Target, the phosphate ABC transporter substrate-binding protein from Betaproteobacteria: MLKLLPVLFTLAWTGGSASAANAAEIHLVAARGGQIENLTIDEAEQLYLGRKTTLSNGTPVKLVDLPAGTARDRLYLLLTGKNPIQTRAYWSRQVFTGRALPPREAESQQQARDWLATTPDAIGYLPADVTDSRLRILLRLP

Starting minibinder: GLYDYEQVDRVRRTLYAIFRKAFRPEYLRLRRELRAAGDSGEESEAAIDALLLRLYDSMWETQRATIAALR

Predicted structure:
Amino acid sequence: MLKLLPVLFTLAWTGGSASAANAAEIHLVAARGGQIENLTIDEAEQLYLGRKTTLSNGTPVKLVDLPAGTARDRLYLLLTGKNPIQTRAYWSRQVFTGRALPPREAESQQQARDWLATTPDAIGYLPADVTDSRLRILLRLP
Amino acid sequence: GLYDYEQVDRVRRTLYAIFRKAFRPEYLRLRRELRAAGDSGEESEAAIDALLLRLYDSMWETQRATIAALR
């Protein structure tokens, strides 16, 4: 009558949250030899909402955006809480009221990587499974 | 050709300025009509956002086409 207890205990143990807790989706990145060495999540949010153009220490920042796609949607959702429709509406208002311009959109992920590697004061982002030795990781999201 | 971040940035800023200037009269007209009608701030904001979103989408497509043509 008690043959199931070891199996249930094992399944509960193997069903632990470790695999769900390990999935970073997006890395914020900058040139490894560039001017940006540190970035807080609050700074990143303020930059990608256009509320700031500098880090807290006064360092000016240029922003790179990826083309429309899953990585961009995840960045804005994880960092700012906005879905793609909300993000477009937000930026349309900032642009036409003259308050801010959106980040510069690269034509491809490869162009974004090349821009970041050659622009010492730029910040951008990549899917977490992308590695580029020219870039350092500033933040991992979530 | 190689278009670096700075070259793309100048093109985008220029196109944004042109589009904002071209649509400013319609934007001001819409705001005046909404004030004259006595609309609440929320309804006025929604109408303004709808206009700006249409303009943003149009301007965005123009920017992509312009940048692509520079290759």
């Amino acid at each position: 009558m008690l043959k199931l207890l070891p199996v249930l205990f094992t399944l509960a143990w193997t069903g632990g949250s470790a695999s769900a807790a390990n999935a970073a989706e997006i890395h914020l990145v900058a040139a490894r030899g560039g001017q940006i060495e540190n970035l807080t999540i609050d700074e990143a949010e303020q930059l990608y909402l256009g509320r700031k153009t500098t880090l807290s220490n006064g360092t000016p920042v240029k922003l790179v955006d990826l083309p429309a796609g899953t990585a961009r949607d995840r960045l804005y959702l994880l960092l700012t809480g906005k879905n793609p429709i909300q993000t477009r509406a937000y930026w349309s208002r900032q642009v036409f009221t003259g308050r801010a311009l959106p980040p510069r959109e690269a034509e491809s992920q490869q162009q974004a990587r090349d821009w970041l590697a050659t622009t010492p004061d730029a910040i951008g982002y990549l899917p977490a499974d992308v590695t580029d030795s020219r870039l350092r990781i500033l933040l991992r999201l979530p | 050709g190689l278009y670096d971040y700075e070259q793309v940035d100048r093109v985008r800023r220029t196109l944004y300025a042109i589009f904002r200037k071209a649509f400013r009269p319609e934007y001001l007209r819409l705001r005046r009509e909404l004030r004259a009608a006595g609309d609440s701030g929320e309804e006025s904001e929604a109408a303004i956002d709808a206009l700006l979103l249409r303009l943003y989408d149009s301007m965005w497509e123009t920017q992509r086409a312009t940048i692509a043509a520079l290759r």

Every structure and binding outcome here is computed rather than measured.

## Variant 1

Q: Binder Glu6 and Asp49 form salt bridges with target Lys62 and Arg93 respectively, and binder Arg71 grazes target Glu107. If we introduce Glu6→His, Asp49→Leu and Arg71→Lys, should we expect improvement?

A: No, expect a decline. No reliable binding position emerges. Removing two salt bridges is a plausible cause, though the swaps cannot be judged separately.

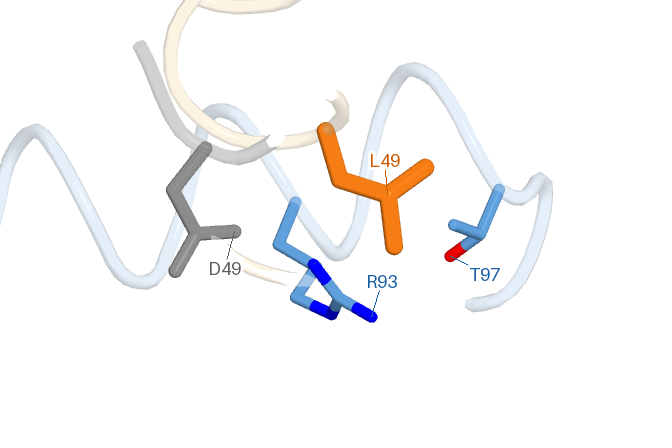
Asp49→Leu overlaid on the incumbent's pose near target Arg93 and Thr97, with the old side chain gray, the new one orange and target residues blue. Each close-up shows one of several predicted models, with close polar atoms joined by dashes; the discussion ignores those that don't recur across predictions.

## Variant 2

Q: Tyr16, in the binder's first helix, rests against target Val95, Leu101 and Pro102. Is Tyr16→Phe bad news for binding?

A: No, the prediction is neutral, and the incumbent stays. Phenylalanine keeps the same partners, suggesting that the hydroxyl adds little here.

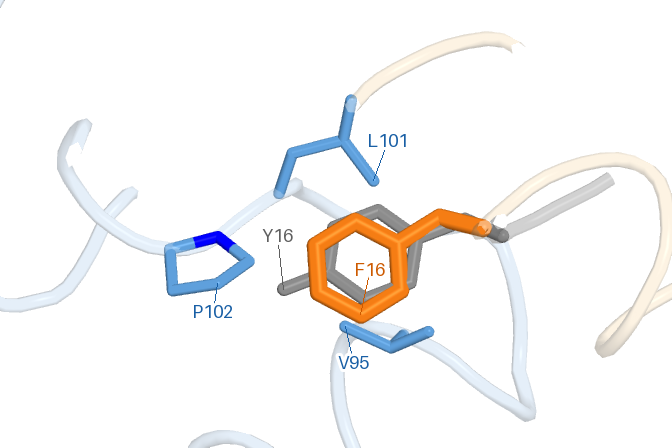
Tyr16→Phe beside target Val95, Leu101 and Pro102.

## Variant 3

Q: Binder Glu6 pairs with target Lys62, while Leu52, in the binder's second helix, contacts target Arg93 and Phe96. Is binding better with Glu6→Phe and Leu52→Ala?

A: No, it is predicted to be worse. The binder's placement becomes uncertain. The lost charge pair, the shortened side chain or both could be responsible.

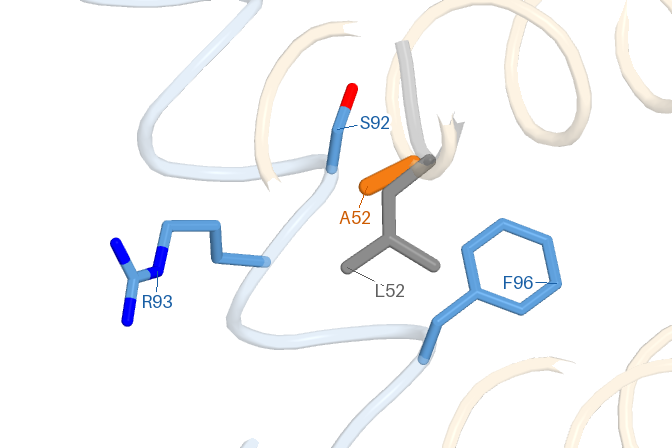
Leu52→Ala beside target Ser92, Arg93 and Phe96.

## Variant 4

Q: Binder Glu45 and Asp49 both form salt bridges with target Arg93, and binder Leu53 leans on target Arg88. Should we expect improvement from Glu45→Tyr, Asp49→Phe and Leu53→His?

A: No, expect weaker binding. The complex cannot be modelled with confidence. Stripping both acids away from target Arg93 may hurt, but no swap is isolated.

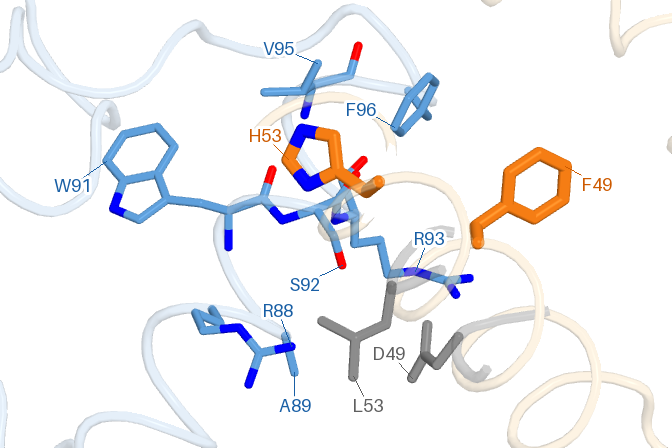
Leu53→His and Asp49→Phe overlaid on the incumbent's pose, near target Arg88, Ala89, Ser92 and Arg93.

## Variant 5

Q: Binder Val8 touches target Trp115; binder Tyr16 meets target Val95, Leu101 and Pro102; and binder Leu52 meets target Arg93 and Phe96. Are Val8→Thr, Tyr16→Val and Leu52→Phe bad news?

A: Yes, predicted binding suffers. There is no dependable bound structure to inspect. Nonpolar contacts on both helices are altered at once, so the cause stays open.

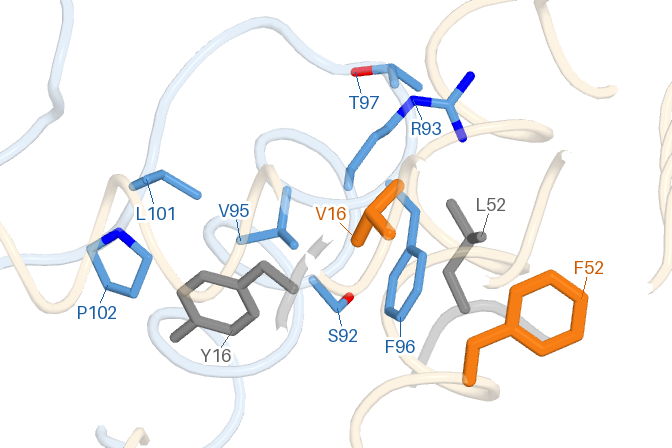
Tyr16→Val and Leu52→Phe overlaid on the incumbent's pose, near target Arg93, Val95, Phe96 and Leu101.

## Variant 6

Q: Asp4, in the loop before the binder's first helix, only brushes target Trp115. Does the binder do better with Asp4→Ile?

A: No, it is predicted to do worse, with no clear docking position. So faint a contact does not explain this. Small polar side chains often cap the start of a helix, a possible role that isoleucine cannot fill.

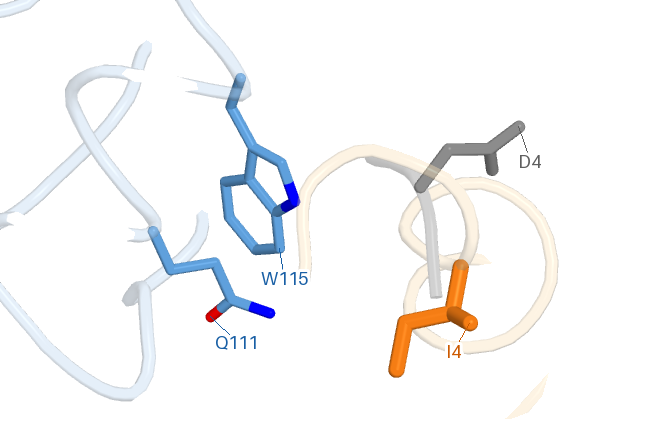
Asp4→Ile overlaid on the incumbent's pose, near target Gln111 and Trp115.

## Variant 7

Q: Binder Tyr5 nestles among target Lys62, Val64, Arg104 and Trp115 and hydrogen-bonds to the backbone of target Leu63. Binder Arg20 contacts target Phe96, and binder Ile67 skims target Glu107. Should Tyr5→Gln, Arg20→Lys and Ile67→Leu bring improvement?

A: No, expect a decline. The bound arrangement is unresolved. Losing the well-surrounded tyrosine ring is a reasonable suspect, although the two conservative swaps cannot be cleared.

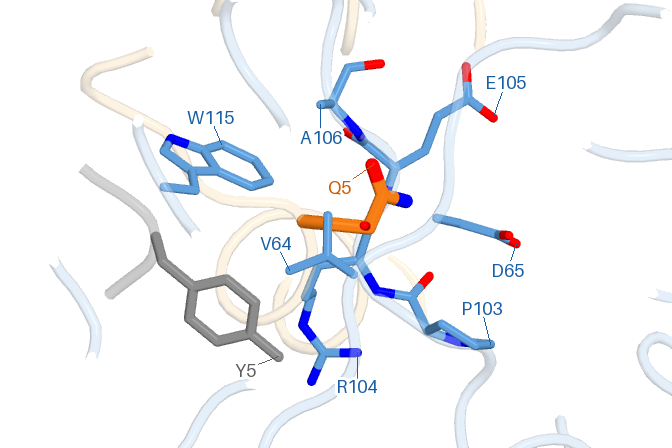
Tyr5→Gln overlaid on the incumbent's pose, near target Val64, Arg104 and Trp115.

## Variant 8

Q: Binder Asp57, in the second helix, forms a salt bridge with target Arg88. Is Asp57→Pro bad news for binding?

A: Yes, binding is expected to suffer, and no trustworthy placement is found. Proline removes the charge and lacks a backbone amide hydrogen, so it probably disturbs the helix too.

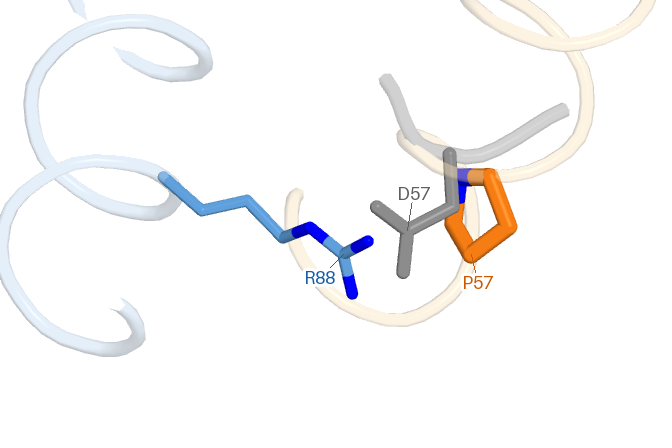
Asp57→Pro beside target Arg88.

## Variant 9

Q: Binder Leu52 lies against target Arg93 and Phe96. Does the binder bind the target better with Leu52→Arg?

A: Yes, far better by prediction, and this becomes the incumbent. Arginine keeps both partners and adds target Ser92, despite the like charge of nearby Arg93. Its long, flexible chain may suit this stretch of target helix. Contacts also shift elsewhere: binder Tyr5 trades its hydrogen bond to target Leu63 for one to target Arg104, so the benefit may not be purely local.

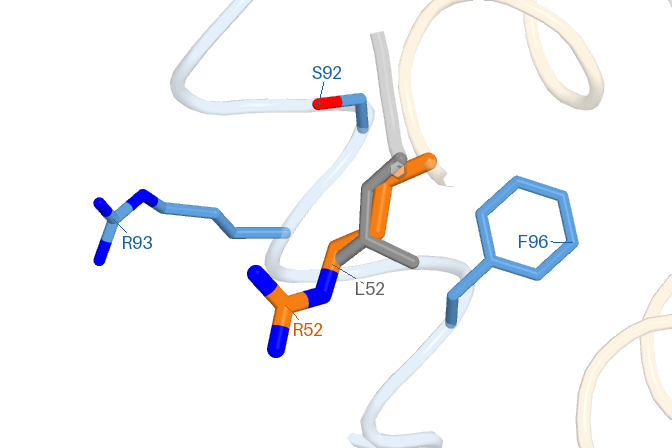
Leu52→Arg beside target Ser92, Arg93 and Phe96.

## Variant 10

Q: Binder Arg12 touches target Leu101, hydrogen-bonds to the backbone of target Pro102 and sits near the positive target Arg104. Binder Tyr16 contacts target Val95 and Leu101, hydrogen-bonding to the former's backbone. Are Arg12→Trp and Tyr16→Val bad news?

A: No, good news: predicted binding rises sharply, and both swaps join the incumbent. The tryptophan lies against target Pro102 and Arg104, while the valine keeps target Leu101. Relief of charge repulsion may contribute, but neither swap can take the credit alone.

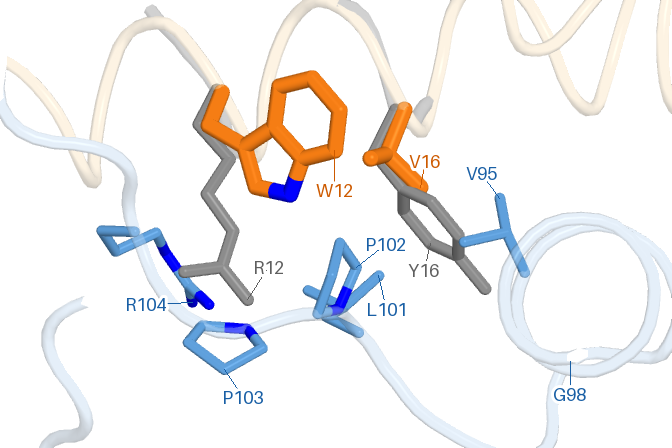
Arg12→Trp and Tyr16→Val beside target Val95, Leu101, Pro102 and Arg104.

## Variant 11

Q: Binder Tyr3, in the opening loop, grazes target Gln111 and Trp115, and binder Leu55 rests on target Phe96. If we introduce Tyr3→Leu and Leu55→Phe, should we expect improvement?

A: No, expect a steep decline. Without a credible model of the complex, this pair alone cannot show which swap does the damage.

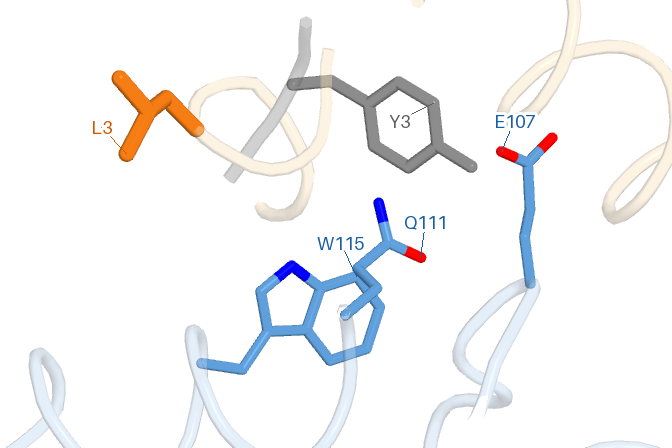
Tyr3→Leu overlaid on the incumbent's pose, near target Glu107, Gln111 and Trp115.

## Variant 12

Q: Binder Arg52 spans target Ser92, Arg93 and Phe96; binder Tyr56 contacts target Arg88, Trp91, Ser92 and Val95; and binder Arg71 forms a salt bridge with target Glu107. Is binding better with Arg52→Gln, Tyr56→Val and Arg71→Gly?

A: No, it is predicted to be far worse. The glutamine touches target Arg93 and makes a backbone hydrogen bond with target Ser92, but loses Phe96. The valine reaches only target Ser92, and the glycine holds nothing steadily. These shorter side chains probably give up too much surface between them.

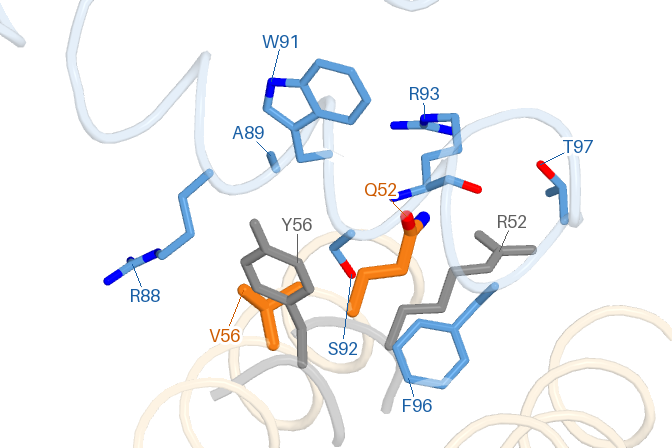
Tyr56→Val and Arg52→Gln beside target Arg88, Trp91, Ser92, Arg93 and Phe96.

## Variant 13

Q: Binder Tyr3 makes only glancing contact with target Gln111 and Trp115. Should we expect improvement from Tyr3→Leu by itself?

A: No, expect a large drop. The binder again has no settled position, so this swap could account for variant 11. The tyrosine's slight contacts do not explain the size of the loss.

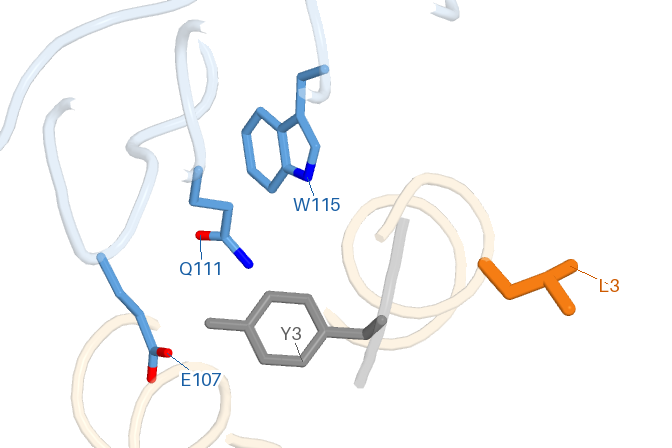
Tyr3→Leu superimposed on the incumbent's pose beside target Glu107, Gln111 and Trp115.

## Variant 14

Q: Binder Arg52 runs along target Ser92, Arg93 and Phe96, and binder Leu55 also touches that phenylalanine. Are Arg52→Asp and Leu55→Phe bad news?

A: Yes, modelled binding suffers. The aspartate gains a salt bridge with target Arg93, contact with target Ala89 and a backbone hydrogen bond with target Ser92. It misses target Phe96, which binder Phe55 still touches, and binder Tyr56 loses target Trp91 and Val95. The lost packing may outweigh the new charge pair, though either swap could be at fault.

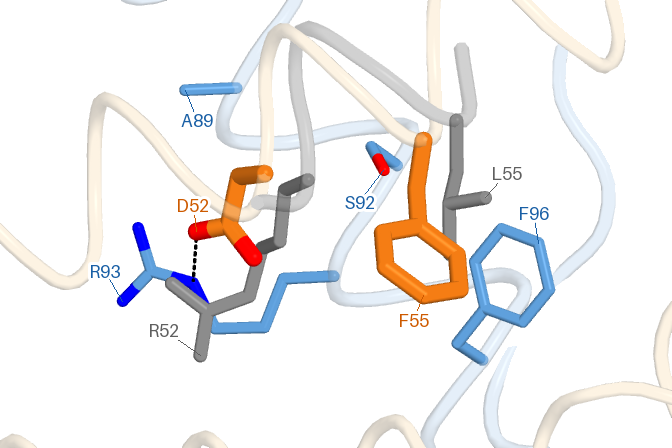
Arg52→Asp and Leu55→Phe near target Ala89, Ser92, Arg93 and Phe96, with the old binder overlaid on the new pose.

## Variant 15

Q: Binder Tyr3 brushes target Gln111 and Trp115, binder Asp4 also skims that tryptophan, and binder Trp12 lies on target Pro102 and Arg104. Is binding better with Tyr3→Leu, Asp4→Ser and Trp12→Gln?

A: Yes, it is predicted to be better, and all three enter the incumbent. The leucine makes backbone hydrogen bonds with target Gln111 and Trp115, while the serine only grazes the latter. The glutamine hydrogen-bonds to the backbone of target Pro102 and rests against target Arg104. Since Tyr3→Leu is harmful alone, its effect seems to depend on its companions, perhaps because serine lets the loop settle differently.

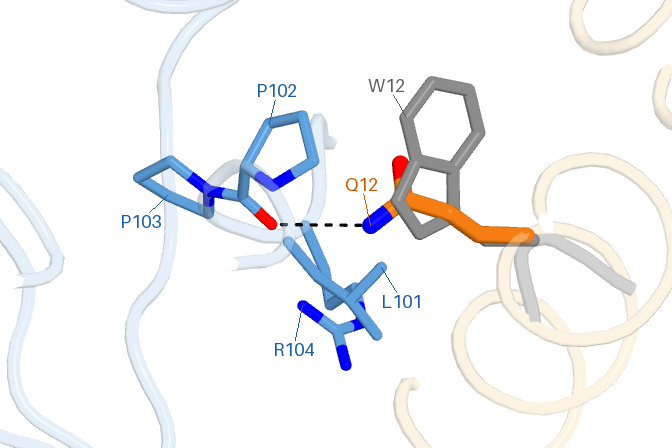
Trp12→Gln beside target Leu101, Pro102, Pro103 and Arg104.

## Variant 16

Q: Binder Arg52 still covers target Ser92, Arg93 and Phe96. If we introduce Arg52→Phe, should we expect the binder to improve?

A: No, expect a decline. Only the contact with target Phe96 survives. A rigid ring apparently cannot follow the target helix as arginine does.

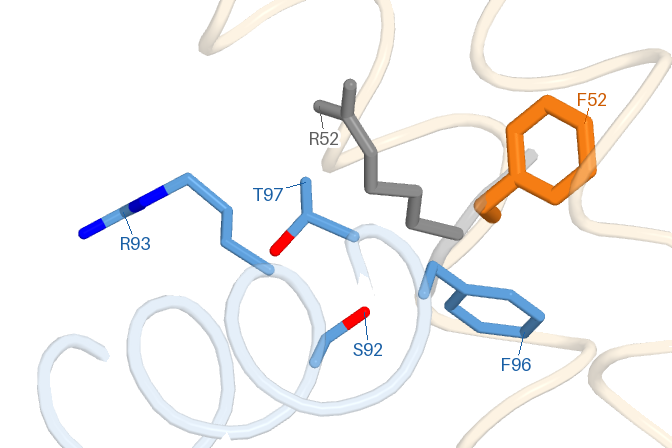
Arg52→Phe beside target Ser92, Arg93, Phe96 and Thr97.

## Variant 17

Q: Binder Glu61, in the second helix, has no consistent partner on the target. Is Glu61→Ala bad news for binding?

A: No, the predicted news is neutral, and the swap is not kept. Alanine makes no lasting contact either and suits helices, which probably explains the tolerance.

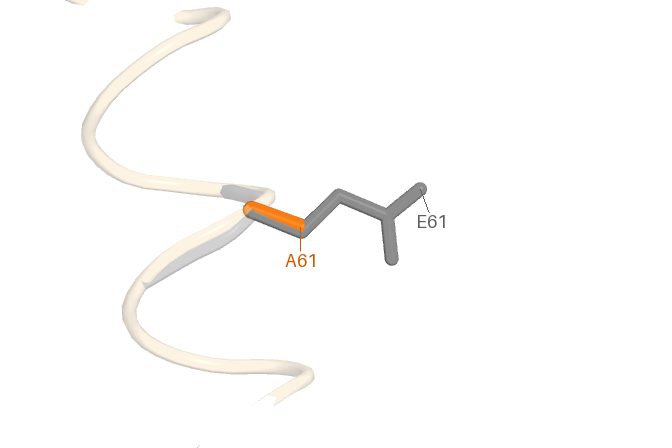
Glu61→Ala, with no target residue near enough to draw.

## Variant 18

Q: Binder Arg20, in the first helix, hydrogen-bonds to the backbone of target Val95 and touches target Gly98. Does the binder do better with Arg20→Gln?

A: No, computed binding is worse. Glutamine preserves the hydrogen bond but loses target Gly98, suggesting that arginine's reach, or possibly its charge, matters.

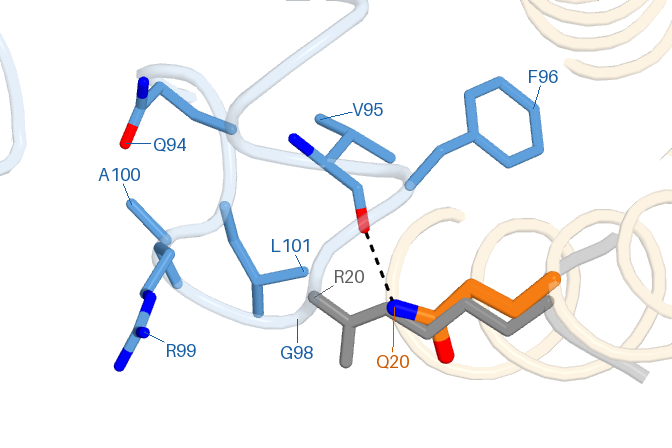
Arg20→Gln beside target Val95, Phe96 and Gly98.

## Variant 19

Q: Binder Glu6 now only skirts target Lys62 and Thr119. Should we expect improvement from Glu6→Met?

A: No, expect no meaningful change, so the incumbent stays. Methionine settles against target Lys62, apparently exchanging one minor contact for another.

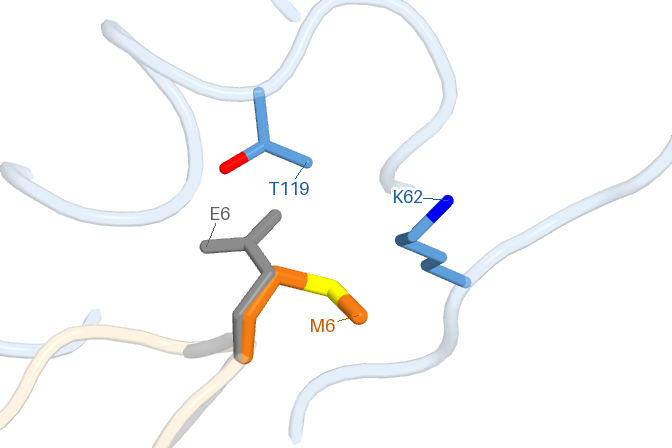
Glu6→Met beside target Lys62 and Thr119.

## What the predictions favor

The best design overall is variant 15: GLLSYEQVDRVQRTLVAIFRKAFRPEYLRLRRELRAAGDSGEESEAAIDALRLRLYDSMWETQRATIAALR

It differs from the start by Tyr3→Leu, Asp4→Ser, Arg12→Gln, Tyr16→Val and Leu52→Arg. Its predicted binding is far better, and its interface is modelled with confidence.

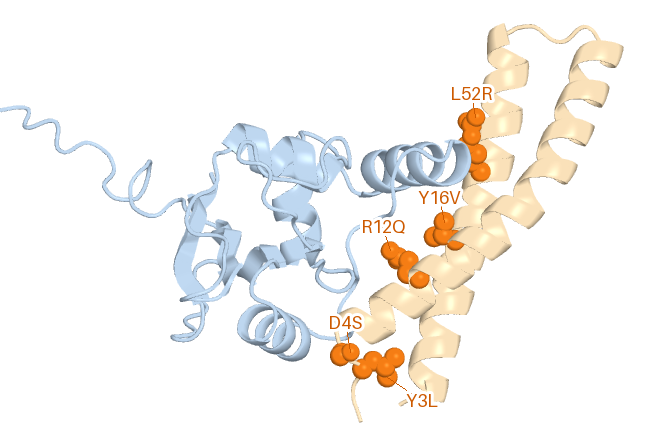
The whole final complex, with the target pale blue, the binder pale orange and side chains that differ from the start as orange spheres.

Along the target helix from Arg88 to Phe96, the predictions favor broad side-chain coverage. The clearest case is binder position 52, where long, flexible arginine beats both leucine and phenylalanine in single swaps. Nearby, the best design keeps aromatic Tyr56, surrounds target Phe96 with binder Phe19, Phe23 and Leu55, and pairs binder Asp57 with target Arg88.

Around the target loop from Gly98 to Arg104, the predictions favor arginine over glutamine at binder position 20. The leading designs combine an uncharged residue at binder position 12 with valine at 16, although those swaps are never isolated. Binder Asp9 supplies an acid for target Arg104, and binder Tyr5 sets a ring between that arginine and target Trp115. Binder positions 3 and 4 are best considered together, with a small polar residue favored at 4, whereas positions 6 and 61 tolerate methionine and alanine respectively.

The predictions argue against proline at binder position 57, isoleucine at 4 and leucine at 3 on its own. They also disfavor the combinations that remove the binder's rings at 5 or 56, or its acids at 45 and 49. Avoid choosing by charge alone: next to target Arg93, a well-fitted arginine is expected to outperform a variant that gains a salt bridge but gives up packing.